The starting design was an 84-residue minibinder that laid its strands and a single helix against a luciferase-like domain-containing protein from Pseudomonadota.

Target sequence: MSHYGRHFQFEQILMEPSPCQLGGPPIWLGGRSDAALRRAAQMADGWMSYVVTPDMYRESLDKIEDEYDRSGRVIEQFASAHLLFTRLDKDYETALNTAAESLNIRYNMDFRRAAERYCALGTADQIAQKLQEFYEAGVRYVILGLVGPYEERLDHLAAFADEVLPLVGQ

Starting design: GIIPLSDRASVVEDDDPDVDLVIVKNIDDDEDVDLRIVGAIFNVDDDGYIQLTLYLLDRKTGEITKTPVIFAESLSDLLKEDDN

Backbone model:
Amino acid sequence: MSHYGRHFQFEQILMEPSPCQLGGPPIWLGGRSDAALRRAAQMADGWMSYVVTPDMYRESLDKIEDEYDRSGRVIEQFASAHLLFTRLDKDYETALNTAAESLNIRYNMDFRRAAERYCALGTADQIAQKLQEFYEAGVRYVILGLVGPYEERLDHLAAFADEVLPLVGQ
Amino acid sequence: GIIPLSDRASVVEDDDPDVDLVIVKNIDDDEDVDLRIVGAIFNVDDDGYIQLTLYLLDRKTGEITKTPVIFAESLSDLLKEDDN
């Protein structure tokens, strides 16, 4: 009996083809647990995180890559994505206070420590540095959730596009 | 519609006030044959779950397709895992 564990995972992948193999839309999975990362490696076309630091992202992506290598899957592309809450403001403390207040209301929980740890907050330079850290951690698609008062959303978007986007990924 | 903000960033307009405004940024252009993410919509349901839909550009055909909702874990449950 050769490589029963590897053979089992290889056969499981073949028996559950991805939508892309069948010409359907790609499947993305999320989650940070080892089981979630294993599922992403075994059956997904992409993985998206949303409450991780850059170091946690790199660690998770390393686990996905190791499991993918063991699976025997062959896909041309795997989308490494991250949902990043962000607030552009005049300084870090103003950004954090506004973001935490908005997220507290949105999710009905105390979000301040999570905002400090996981969000990209502050001046354009501070946000650009955080984005660079995620790029270096392996993120190739960032989905930026602009946080703050609803009535400010279009002004926030315009300022973000004018001040932050020119500093990143040109 | 999808509004370009730069060469590698765009936003999807949505009139639903419960849908958060998001920018999709492609940090790296991985070659000419890829399905490119050109937009996203997300909301948070009453139970605190993030629900995300992507807009994909097939760079060979120019067609844009919308994914099903890709389901994410609850923010509350995920933050509890941080305490491990």

Every structure and binding outcome here was computed, and nothing was measured.

The binder's third strand and its flanking loops paired with the target like an added edge of a sheet: L21, I23, K25 and I27 made backbone hydrogen bonds with target L146, L144, V142 and R140, respectively. The fourth and fifth strands covered a nonpolar surface including target W28, M48, L83 and F85. On the helix, L75 and L79 lay against target F111, while D82 formed salt bridges with target R32 and R117. Each variant added binder mutations to the best design so far.

For I23L with L75R, predicted binding moved downward. In the third strand, L23 kept its backbone pairing but traded target L146 and L157 for L165. On the helix, R75 left the rings of target Y50 and F111 and hydrogen bonded to the backbone of target Y107. Either loss of nonpolar packing could have been responsible, and neither mutation was kept.

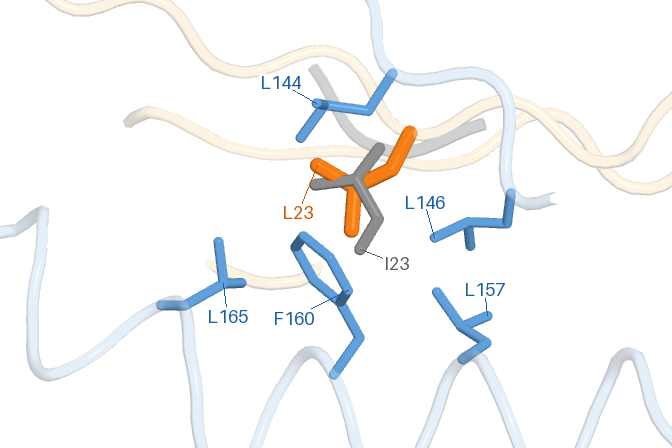
I23L near target L144, L146, L157, F160 and L165, with the old side chain gray, the new one orange and target residues blue. Each close-up shows one of several predicted models, with close polar atoms joined by dashes; some don't hold up in repeat predictions, and the text doesn't count them.

The predicted affinity of the variant carrying A9R and D82E decreased sharply. A9, in the second strand, had touched target L165, and D82 had tied the helix to target R32, R117 and Y118. The variant could not be placed reliably, so explanations are tentative: arginine may have crowded a nonpolar spot, or the longer glutamate may have misaligned the salt bridges. Both were dropped.

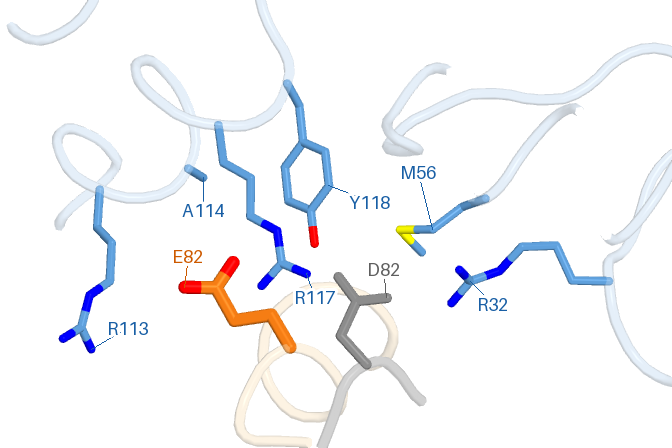
D82E with target R32, R117 and Y118.

Given I50W and E81Q, the variant was expected to bind less well than the starting design, which stayed in place. I50, in the fifth strand, had rested against target Y50 and L83, whereas E81 on the helix had no consistent partner. No dependable arrangement emerged, though tryptophan was plausibly too bulky for that site.

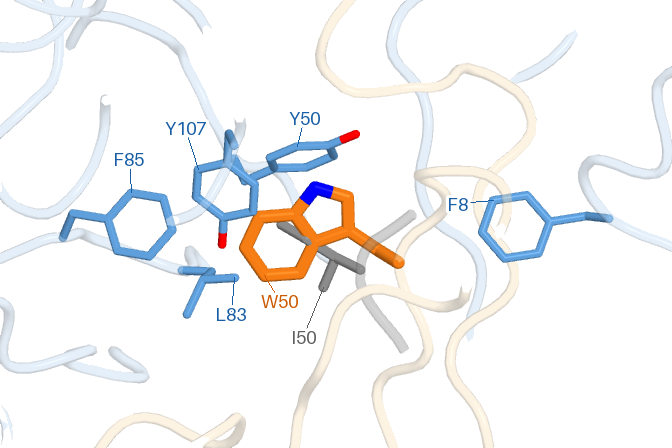
I50W among target Y50, L83, F85 and Y107.

L21E with N26A was a probable impairment of binding, and a large one. The loop residue L21 had lain against target R153 and L157, and N26 in the third strand against target Y141. The new binding geometry was uncertain. Glutamate may have been costly to shield from water, and alanine may have lost the tyrosine contact. The pair was discarded.

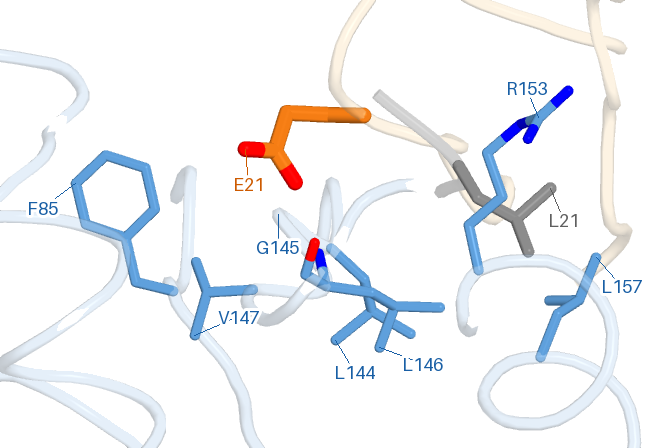
L21E beside target L146, R153 and L157.

Incorporating L21D and L75Y was predicted to reduce affinity greatly, and neither was retained. Again an acid at binder position 21 coincided with an unreliable model, suggesting that negative charge suited it poorly despite the nearby target R153. Tyrosine might also have crowded the space L75 filled among target Y50, Y107 and F111.

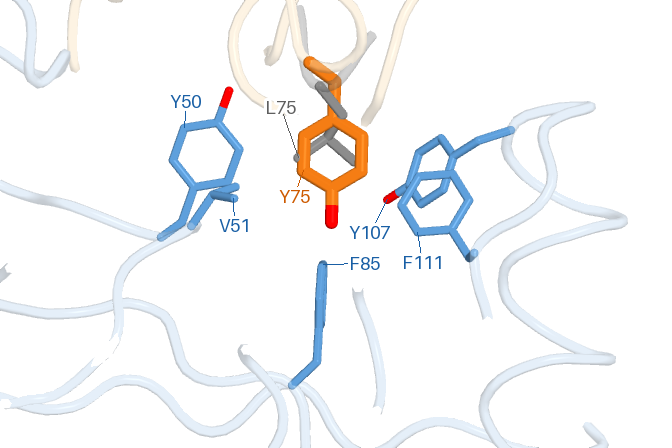
L75Y among target Y50, Y107 and F111.

With L5H and V44L, modelled binding went steeply downward, so the starting design stood. L5 in the first strand had touched target L165, and V44 in the fourth had met target R106 and Y107. No trustworthy structure explained the drop. Histidine is more polar than leucine, and leucine is larger and less strand-favoring than valine, so either could have mattered.

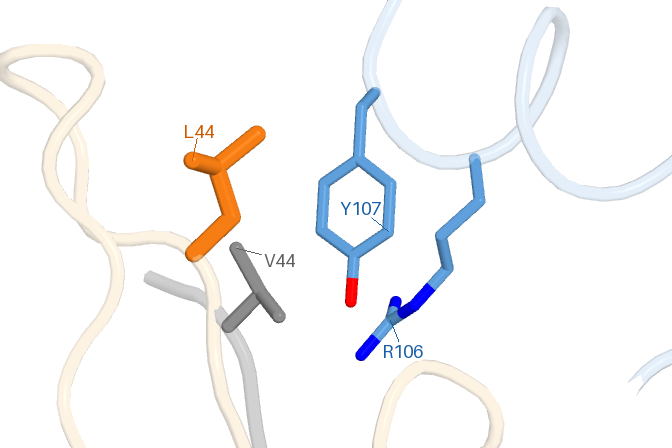
V44L next to target R106 and Y107.

The computed affinity of the variant with D28E and V33Q increased, making it the best design so far. Both mutations lay in loops. E28 gave up a salt bridge with target R140 to lie against target Y135, and Q33 reached target Q77 where valine had lacked a steady contact. Binder E81 also gained a salt bridge with target R32. Longer side chains may have extended the interface, though neither was tested alone.

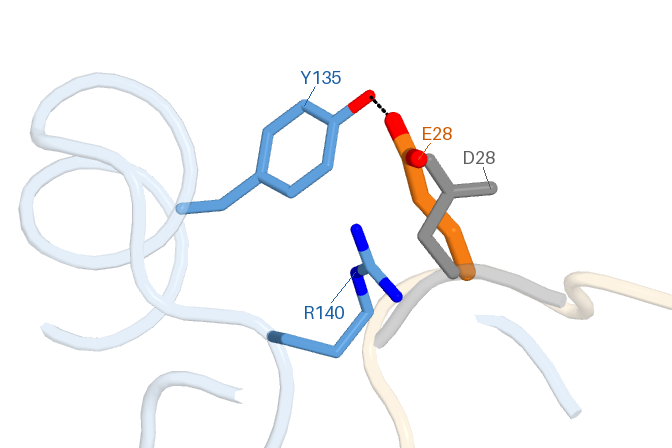
D28E with target Y135 and R140.

Given F42M and A72E, the variant was expected to far surpass the best design so far in binding, and both were carried forward. In the fourth strand, M42 touched target L83 and F85 just as phenylalanine had. The visible change was in a loop, where A72 had met only target Q9. E72 instead paired its backbone with target G30, contacted target A36 and formed a salt bridge with target R39. That anchor is a plausible explanation, although the flexibility of methionine may have contributed.

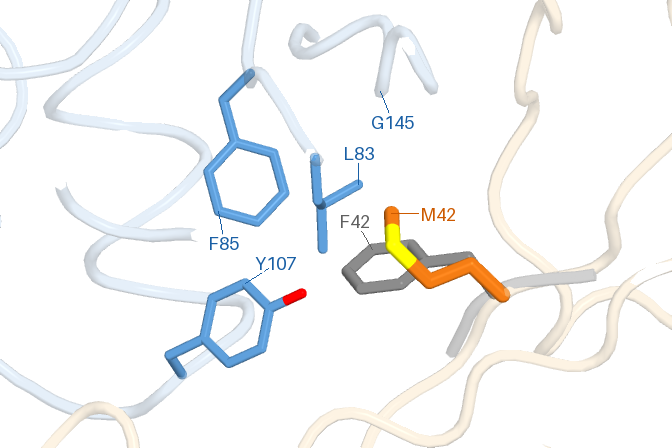
F42M near target L83, F85 and Y107.

L21A with M42K was a probable impairment of binding and was set aside. A21 held its backbone bond to target L146 but lost leucine's packing against that residue and target R153 and L157. K42 gained a hydrogen bond to target Y107, yet left target L83 and brought a positive charge close to target R106. Repulsion and thinner packing could both have played a part.

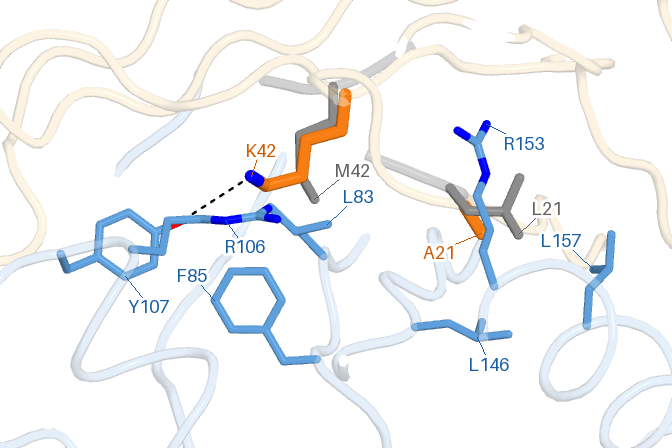
L21A and M42K with target L83, F85, R106, Y107, L146, R153 and L157.

Incorporating E73S and L79V was predicted to leave affinity about the same, so neither was adopted. On the helix, V79 still reached target M109, F111 and A114. In the preceding loop, S73 lost glutamate's hydrogen bonds to target R32 and S33, but binder E72 took over bonds to their backbones, perhaps compensating.

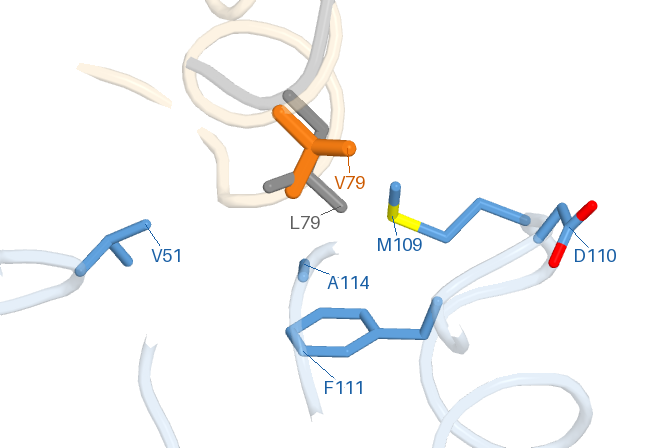
L79V beside target M109, F111 and A114.

For I27F with E72D, predicted binding showed no clear shift, and the best design so far was unchanged. The loop residue F27 added contacts with target L131 and V139. D72 kept the salt bridge to target R39 and bonded to target S33, but lost target G30 and A36, while binder E73 lost its bonds to the backbone of target R32 and S33. Gains and losses may have cancelled.

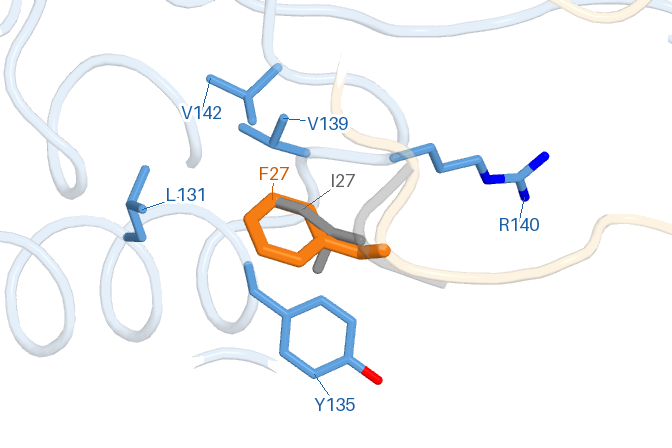
I27F among target L131, Y135, V139, R140 and V142.

The modelled affinity of the variant with L21P and D34P was roughly maintained, and these loop mutations were not taken up. P21 stayed paired with and packed against target L146 while losing target R153 and L157. P34 still touched target Q77 without the earlier backbone bond. Leucine's full reach at binder position 21 therefore seemed dispensable.

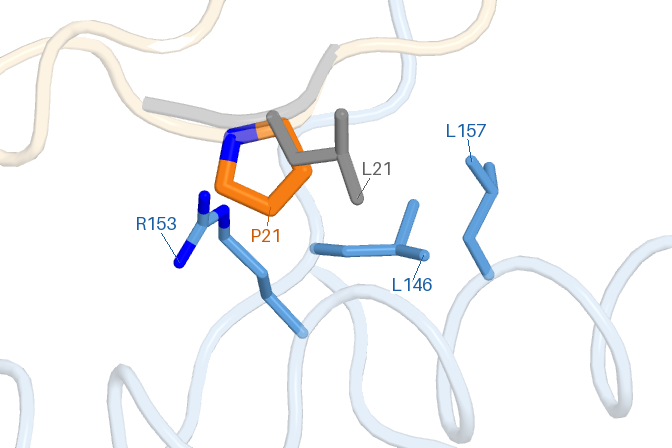
L21P with target L146, R153 and L157.

Given K25L and I70H, the variant was expected to bind more strongly than the best design so far, and replaced it. L25 kept the strand pairing with target V142 and added packing against target L144 and V168, nonpolar neighbors that should suit leucine better than lysine. In its loop, H70 retained backbone bonds to target W28 and G30 but lost contact with target L29. The contacts pointed toward L25, without separating the two effects.

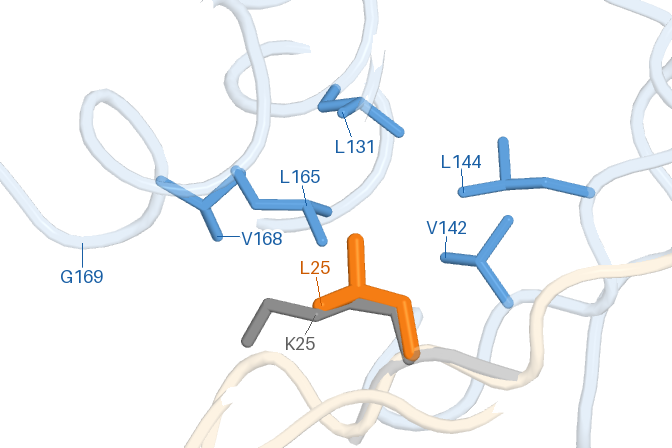
K25L near target V142, L144 and V168.

I23S with E73L was a probable, severe impairment of binding and was rejected. S23 preserved the backbone pairing but lost all of isoleucine's packing against target L144, L146, L157 and F160. L73 could not make glutamate's side-chain hydrogen bonds to target R32, S33 and Y50. Since a variant containing E73S had been tolerated, the emptied hydrophobic pocket seemed the likelier cause, though leucine may have carried its own cost.

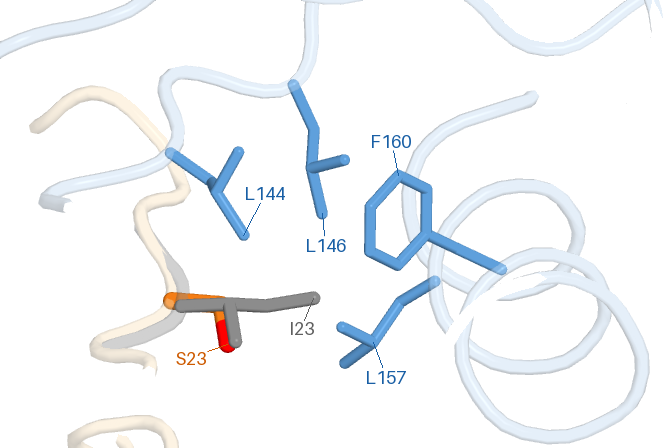
I23S among target L144, L146, L157 and F160.

Incorporating D18L and S74N was not expected to alter affinity appreciably, and both loop mutations were left out. Binder residue 18 bonded to target R106 through its backbone, which leucine did too. S74 had only grazed target Y50, and N74 found no lasting partner. Neither side chain appeared central, although some contacts shifted elsewhere.

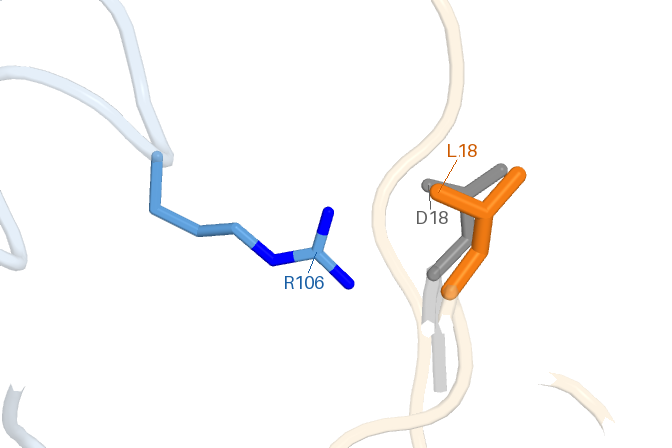
D18L beside target R106.

The best design overall carried K25L, D28E, V33Q, F42M, I70H and A72E. It was predicted to bind far better than the start, with a confidently modelled interface in which binder E28 both touched target Y135 and had regained its salt bridge with target R140.

Final design: GIIPLSDRASVVEDDDPDVDLVIVLNIEDDEDQDLRIVGAIMNVDDDGYIQLTLYLLDRKTGEITKTPVHFEESLSDLLKEDDN

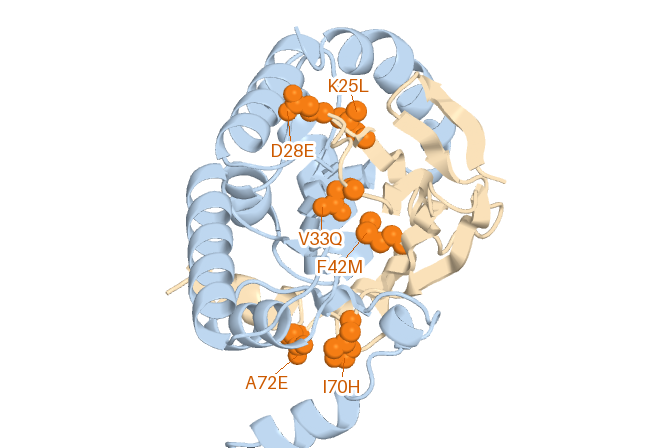
The final complex, with the target pale blue, the binder pale orange and side chains that differ from the start as orange spheres.

Taken together, the predictions favored a binder that paired its backbone with target R140 to L146 on one side and target W28 and G30 on the other. They favored nonpolar side chains at the core: isoleucine at binder position 23, leucine at 25 and 75, leucine or proline at 21, and methionine at 42. Around these, they favored glutamate at 28, glutamine at 33, an acid at 72 facing target R39, and aspartate at 82 facing target R32 and R117.

Because the mutations came in pairs, the cautions remain inferences. The predictions disfavored acids at binder position 21, serine at 23, positive charge at 9, 42 or 75, histidine at 5, and extra bulk at 44 or 50. In these models, the target preferred close-fitting nonpolar side chains over its hydrophobic surface and acids within reach of its arginines at either end of the interface.